Scientist: An arginine projects from a helix of our target, a putative GNAT-family toxin from an Actinomyces toxin-antitoxin system.

The target sequence is: MTTPPSGEPPEQLSVRPLRADDDASSFSCGYATLDTWLHKHAWNSQRRRTAATQVLLADTAEPAGHSPILGYYSLASTSITTDELPRRLSRGQIAVLPAILLARLAVDQRLHGRGVGGALLSHAVRTADHAGRVVAARLLVVDAIDDQAASFYQHHGFIPLSRGHSRRRLAAVISHLI

The starting 65-residue minibinder is: MESEYVVVLIERRLGGEEKHVIRLYPRGSPKIEEDMEEEAREFPEAELTFLIFDSKGDRLEELRR

Modelled complex:
């Protein structure tokens, strides 16, 4: 028996920007739209700077450039009007606020149930905080793919928007998540 | 639960370079602190941040060097 039991996660995973040669072919998070976006659109969006994707990779003894992607998230710039926000987020603010959009966050099914999603979200929040200090963004906005995803974001401190977008768009002041 | 994990997000900043890794440990593993100390010894001039999460993804602790 030379193979460890199936279902055991890698001990160490790296998070870094998506590269052209990264292997997305085995990625499956349980949502076909998120799988397809990574497979077919993520690199082009990276190259065109319409979305900035960070990938979670097994960082074991494997040769560089051959590790499968086990998670990802995508950030983009956006803005939001204060009339779309609940009062907790809009009090004392200008009418249009610069924001960062966390457009997608996904973890491969092999890693579900182990806390990796929360850790990856924390990485995304910290990345957004750094970017928001450089180009002035106060809010992190998320799009939840379904009600379960919306509950995940609410658990982590995001607040549903009151109007102007689907009920599955949520936001938080970035510094409050740190 | 027969096995639970603690997830540790490690951020290492040295000069202008950053490295970001996630490690998974069995809950209660003594290796978490041992590995944190080893990382600090191996990279004595680096800024190190360790974010520790439970298996539900809730942050338990943040440690800095």
């Amino acid at each position: 028996m030379t193979t460890p039991p199936s279902g055991e996660p890698p001990e160490q995973l790296s998070v870094r920007p998506l590269r052209a040669d990264d292997d997305a072919s085995s990625f499956s998070c349980g949502y076909a739209t998120l799988d397809t976006w990574l497979h077919k659109h993520a690199w082009n969006s990276q190259r065109r700077r319409t979305a900035a994707t960070q990938v979670l990779l097994a960082d074991t003894a494997e040769p560089a450039g051959h590790s499968p992607i086990l998670g990802y998230y995508s950030l983009a710039s956006t803005s939001i009007t204060t009339d779309e926000l609940p009062r907790r987020l809009s009090r004392g603010q200008i009418a249009v606020l610069p924001a960062i959009l966390l457009a997608r966050l996904a973890v491969d099914q092999r890693l579900h149930g182990r806390g990796v999603g929360g850790a990856l979200l924390s990485h995304a929040v910290r990345t957004a905080d750094h970017a928001g200090r450089v180009v002035a963004a106060r809010l992190l906005v998320v799009d939840a793919i379904d009600d379960q995803a919306a509950s995940f974001y609410q658990h982590h401190g995001f607040i549903p928007l009151s109007r102007g977008h689907s009920r599955r768009r949520l936001a938080a002041v970035i510094s409050h998540l740190i | 639960m027969e096995s639970e994990y603690v997830v540790v997000l490690i951020e290492r900043r040295l000069g202008g370079e950053e490295k970001h890794v996630i490690r998974l440990y069995p809950r209660g593993s003594p290796k978490i602190e041992e590995d944190m100390e080893e990382e600090a010894r191996e990279f004595p001039e680096a800024e190190l941040t360790f974010l520790i999460f439970d298996s539900k993804g809730d942050r338990l602790e943040e440690l800095r060097r």

How do they meet?

Colleague: All structures and binding effects here are computed, with nothing measured experimentally. That arginine, Arg126, forms a salt bridge with binder Glu11. The binder's sheet lies across the same helix, while its second strand pairs with the target strand running from Glu11 to Val15.

Scientist: What does Glu11Asp/Phe53Trp do to the binder?

Colleague: It is predicted to weaken binding greatly. Originally, binder Glu11 reaches target Arg126, and Phe53 rests against target Ala119 and Ser122. Aspartate may be too short or tryptophan too bulky, but this candidate has no reliable bound arrangement to inspect.

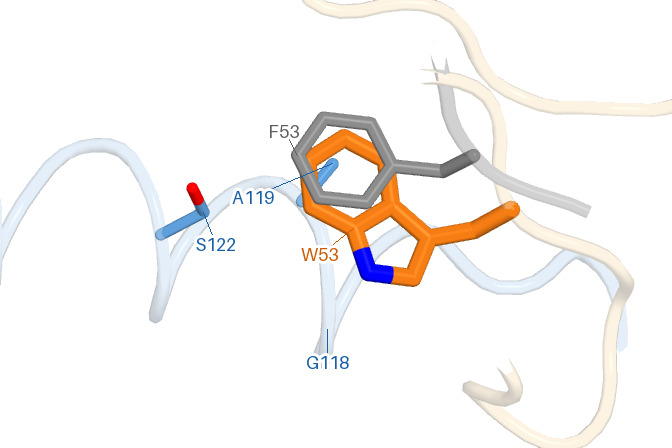
Phe53Trp beside target Gly118, Ala119 and Ser122, with the old side chain gray, the new one orange and target residues blue. Here and below, any dashes link polar atoms that lie close in one sampled model; a bond that most other predictions lack is treated as absent in the text.

Scientist: And Glu11Thr/Lys19Glu?

Colleague: That candidate is expected to be a weaker binder. Threonine loses the salt bridge and only grazes target Arg126, while position 19 gives up a faint contact with target Asp59. Shorter reach and an acid placed near another acid could both contribute.

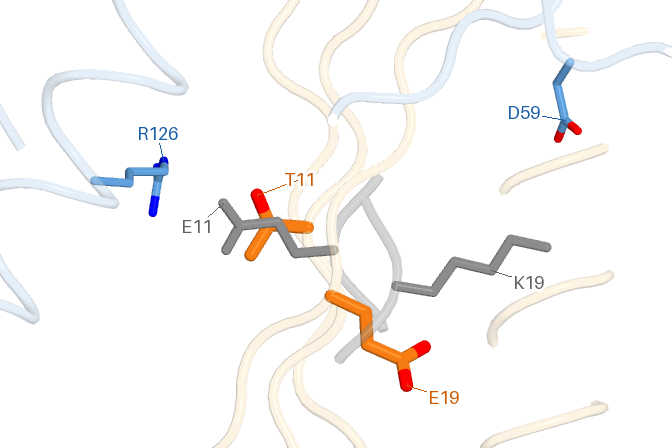
Glu11Thr/Lys19Glu with target Asp59 and Arg126.

Scientist: How about Leu24Glu/Phe53Arg?

Colleague: It is predicted to weaken binding sharply. Leu24, on the pairing strand, normally lies against target Pro9 and Arg114, and Phe53 covers the target helix. No convincing complex emerges, perhaps because charged replacements are costly to shield from water.

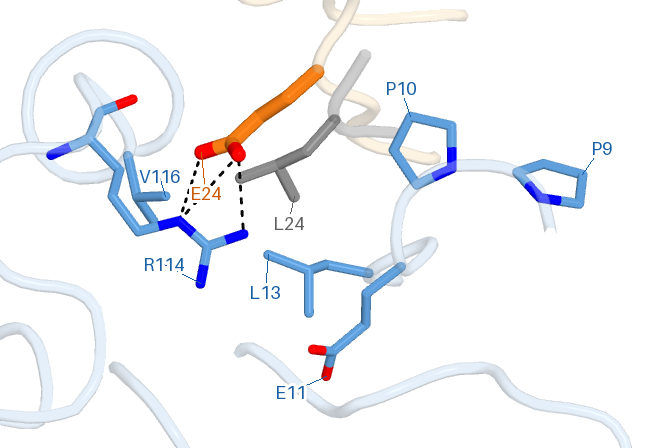
Leu24Glu with target Pro9, Glu11, Leu13 and Arg114.

Scientist: What happens with Leu9Met/Glu11Gln?

Colleague: This is expected to be a weaker binder. Methionine keeps leucine's contact with target His123, but neutral glutamine hardly meets target Arg126. Binder Glu62 picks up a salt bridge to that arginine, apparently without making up the difference, and Ile22 slips off target Val15 and Leu56.

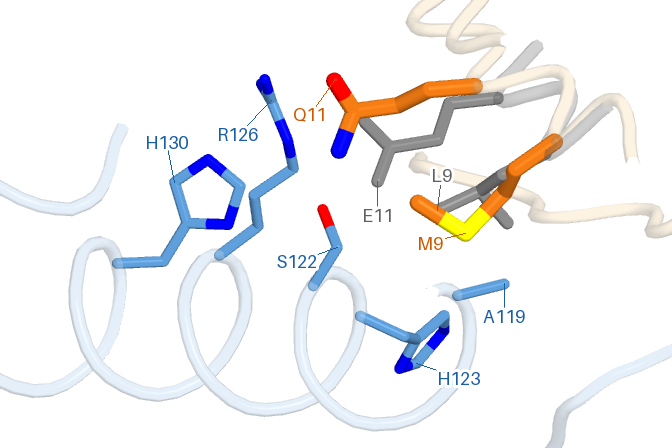
Leu9Met/Glu11Gln with target Ser122, His123 and Arg126.

Scientist: And Val21Leu/Glu34Arg?

Colleague: The pair is predicted to strengthen binding greatly, and replaces the start as the working design. On the pairing strand, position 21 shifts from target Gln12 to Ser14. Binder Leu24 trades target Arg114 for Glu11 and Val116, while Arg23 loses its hydrogen bond to target Gln12. Position 34, in the binder's helix, has no lasting target contact either way. Resettling of the strand may explain the gain, though neither substitution is tested alone.

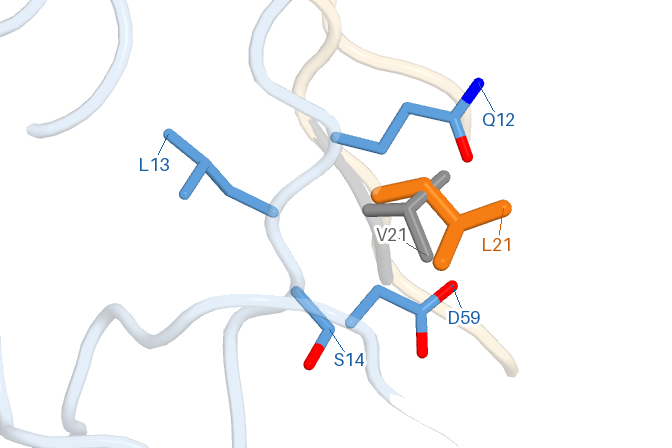
Val21Leu with target Gln12, Leu13, Ser14 and Asp59.

Scientist: What about Glu11Phe/Pro26Lys?

Colleague: This candidate is expected to be a stronger binder, and both substitutions carry forward. Phenylalanine gives up the salt bridge but lies against both target His123 and Arg126. Position 26 makes no steady contact before or after. Aromatic rings can stack with histidine and arginine, so covering this patch may matter more than charge, which fits threonine and glutamine scarcely reaching the arginine.

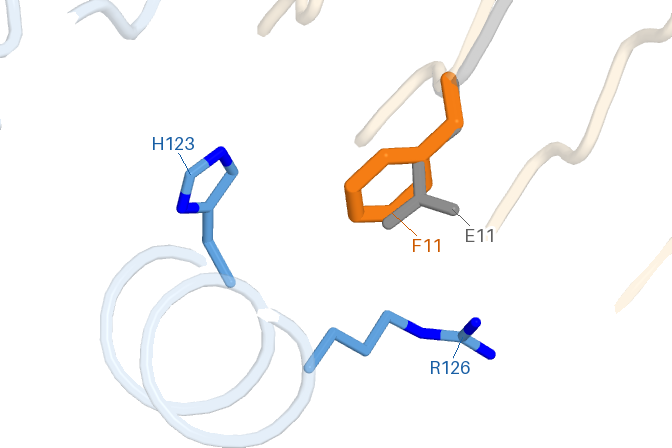
Glu11Phe with target His123 and Arg126.

Scientist: How does Leu9Trp/Phe53Tyr fare?

Colleague: It is predicted to weaken binding severely. Leu9 and Phe53 face the target helix, at His123 and at Ala119 and Ser122 respectively. Enlarging both might crowd that layer, although the candidate cannot be placed with any confidence.

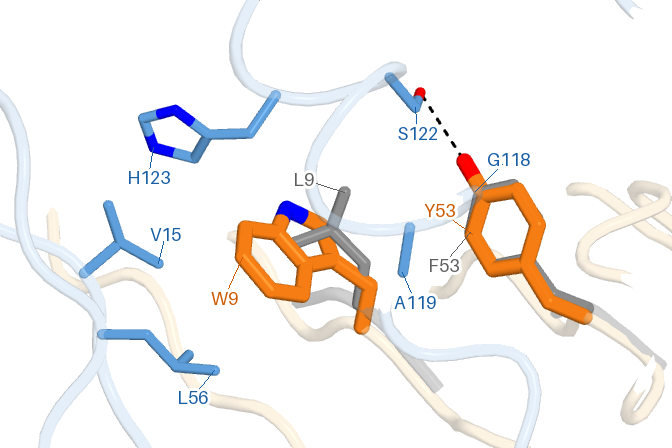
Leu9Trp/Phe53Tyr with target Ala119, Ser122 and His123.

Scientist: And Leu9Arg/Leu24Phe/Arg59Glu?

Colleague: That is expected to be a much weaker binder. It docks differently, with Phe24 bonding to the backbone of target Leu13 instead of Glu11. Position 9 leaves target His123 and brings a positive charge beside target Arg126, while Glu59 removes a similar pairing but makes no stable contact. Phe24 is well surrounded, yet that apparently cannot offset the shifted strand and new repulsion.

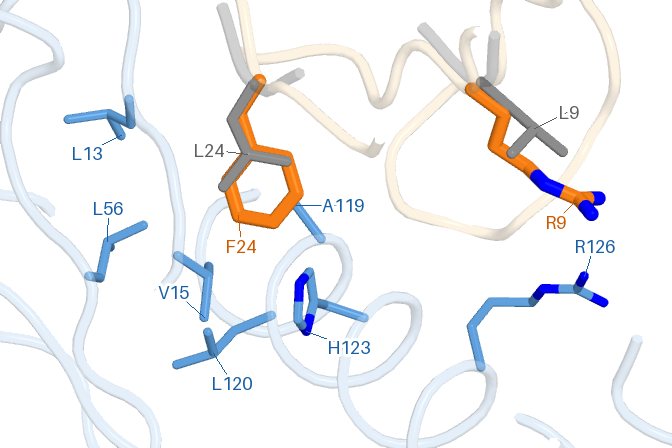
Leu9Arg/Leu24Phe with target Leu13, Val15, His123 and Arg126, the old binder overlaid on the new pose.

Scientist: What does Leu21Phe/Ile22Pro do?

Colleague: It is predicted to weaken binding greatly, leaving no dependable complex. Ile22 normally hydrogen-bonds to the backbone of target Leu13 and nestles among target Leu13, Val15 and Leu56. Proline lacks an amide hydrogen, so it plausibly breaks the strand pairing, though Phe21 may contribute.

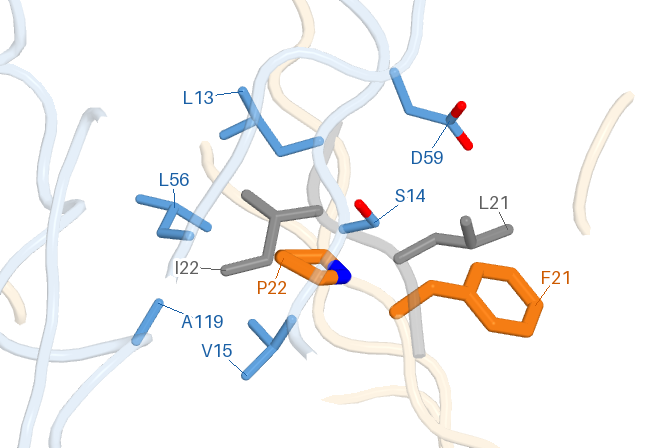
Leu21Phe/Ile22Pro with target Leu13, Ser14, Val15 and Leu56.

Scientist: How about Val7Ile/Gly57Ser?

Colleague: This is expected to be a far weaker binder. On the first strand, Ile7 keeps target Gly115 and adds Ala119, which binder Phe53 loses. In the loop, Ser57 drops glycine's light contacts with target Gly115, Gly118 and His156. Extra bulk may disturb a close fit, but the contacts hardly explain so large an effect.

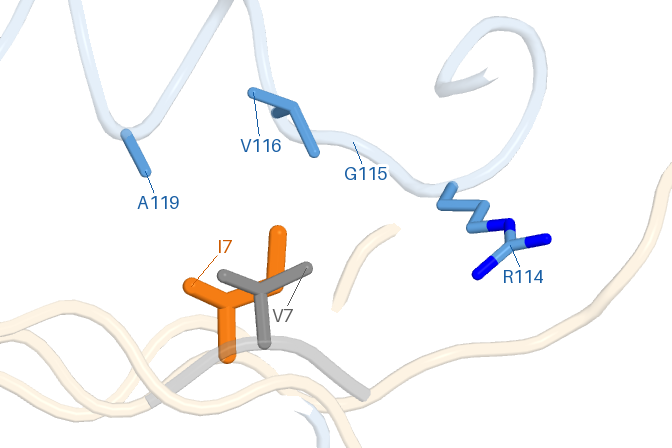
Val7Ile with target Arg114, Gly115, Val116 and Ala119.

Scientist: And Val7Asn/Ile22Ser/Ser55Gln?

Colleague: Together they are predicted to weaken binding sharply. Val7 touches target Gly115, Ser55 bonds to that glycine's backbone, and Ile22 covers the patch around target Leu56. Losing hydrophobic cover is a plausible cause, but no trustworthy placement remains to show it.

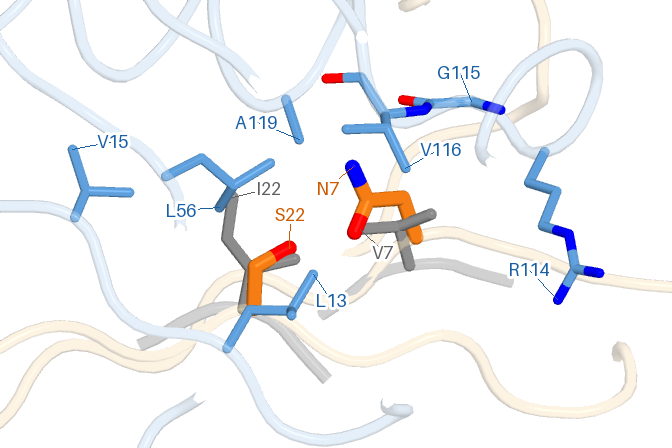
Val7Asn/Ile22Ser with target Leu13, Val15, Leu56 and Gly115, the candidate overlaid on the earlier design's pose.

Scientist: What happens with Val7His/Leu24Asn?

Colleague: That candidate is expected to be a much weaker binder. Position 7 moves from target Gly115 to Ala119. Asn24 loses leucine's backbone bond to target Glu11 and only brushes Leu13, while binder Ile22 loses its packing against target Leu13 and Leu56. This suggests a loosened pairing strand.

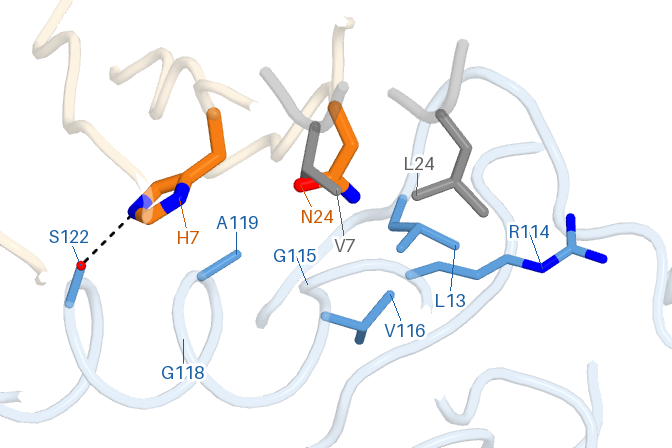
Val7His/Leu24Asn with target Leu13, Gly115, Val116 and Ala119.

Scientist: What about Ile22Val/Gly57Leu?

Colleague: It is predicted to weaken binding. The smaller valine keeps the backbone bond but no longer reaches target Val15. Leu57 finds no steady partner, and nearby Ser55 loses its backbone bond to target Gly115, perhaps because the loop needs glycine's flexibility. Binder Lys19 also loses a salt bridge to target Asp59.

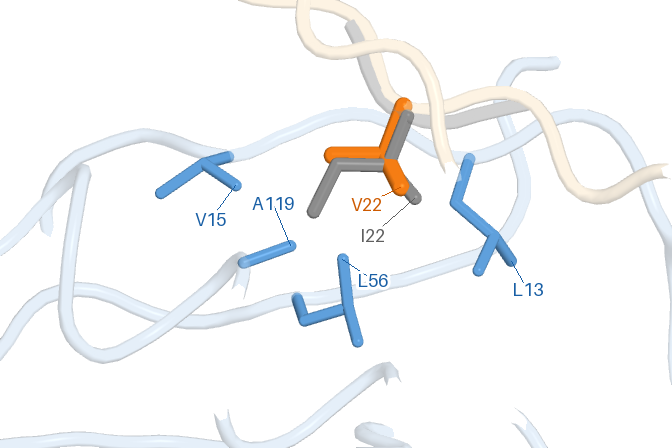
Ile22Val with target Leu13, Val15, Leu56 and Ala119.

Scientist: And Leu21Tyr/Leu24Phe/Asp54Thr?

Colleague: This is expected to be a far weaker binder. Tyr21 adds target Gln12 and Phe24 adds target Val116, while loop position 54 stays marginal. Elsewhere, binder Lys19 loses its salt bridge, and Ile22 and Asp58 lose packing against target Leu13 and His155 respectively. The rings may gain contact at their neighbors' expense.

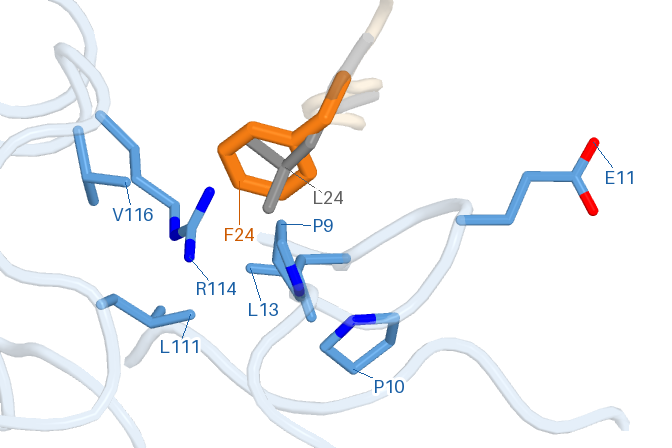
Leu24Phe with target Glu11, Leu13, Arg114 and Val116.

Scientist: How does Val7Pro/Lys31Leu/Arg59Leu fare?

Colleague: It is predicted to strengthen binding and becomes the working design. Pro7 keeps target Gly115 and adds Ala119, Leu31 brings the binder's helix against target Gly7, and Leu59 removes a positive charge near target Arg126. Binder Ser3 and Tyr5 gain hydrogen bonds to target Gly113 and Glu8. Better packing and less repulsion may both help, but Ile7 and His7 also reach Ala119, so that contact alone is no explanation.

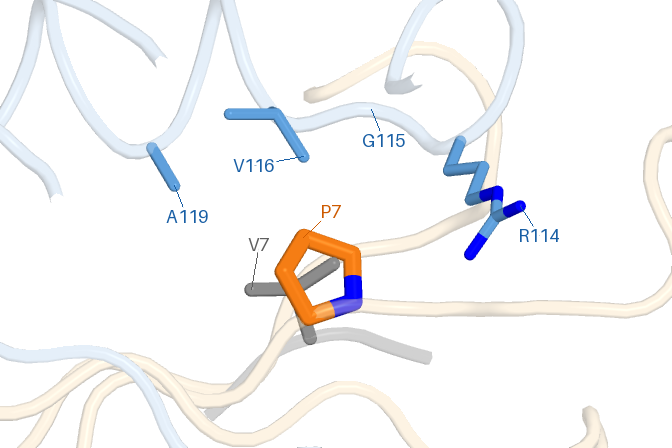
Val7Pro with target Arg114, Gly115, Val116 and Ala119.

Scientist: Which design comes out best overall?

Colleague: The one carrying Val7Pro/Glu11Phe/Val21Leu/Pro26Lys/Lys31Leu/Glu34Arg/Arg59Leu, which is expected to be a much stronger binder than the start and has a confidently modelled interface.

Its sequence is: MESEYVPVLIFRRLGGEEKHLIRLYKRGSPLIERDMEEEAREFPEAELTFLIFDSKGDLLEELRR

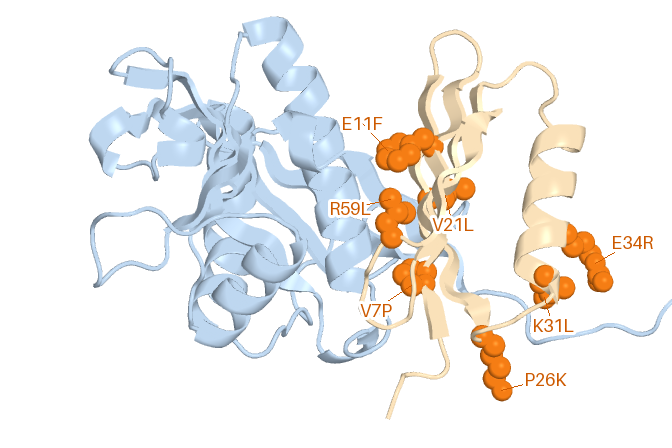
The final complex, with the target pale blue, the binder pale orange and side chains that differ from the start as orange spheres.

Scientist: So what does this target want from a binder?

Colleague: The predictions favor an intact edge strand, with binder His20, Ile22 and Leu24 bonding to the backbones of target Val15, Leu13 and Glu11, and aliphatic side chains at 21, 22 and 24. Against the target helix, they favor compact proline at 7, leucine at 9, and phenylalanine at 11 and 53. The favored loop keeps Ser55 and Gly57, with a neutral residue at 59. Around the rim, binder Lys19 and Glu62 form salt bridges with target Asp59 and Arg126.

They disfavor proline at 22, polar replacements at 7, 22 or 24, larger side chains at 9, 24, 53 or 57, and added positive charge near target Arg126. Because the substitutions all come in groups, each single-position preference remains an inference.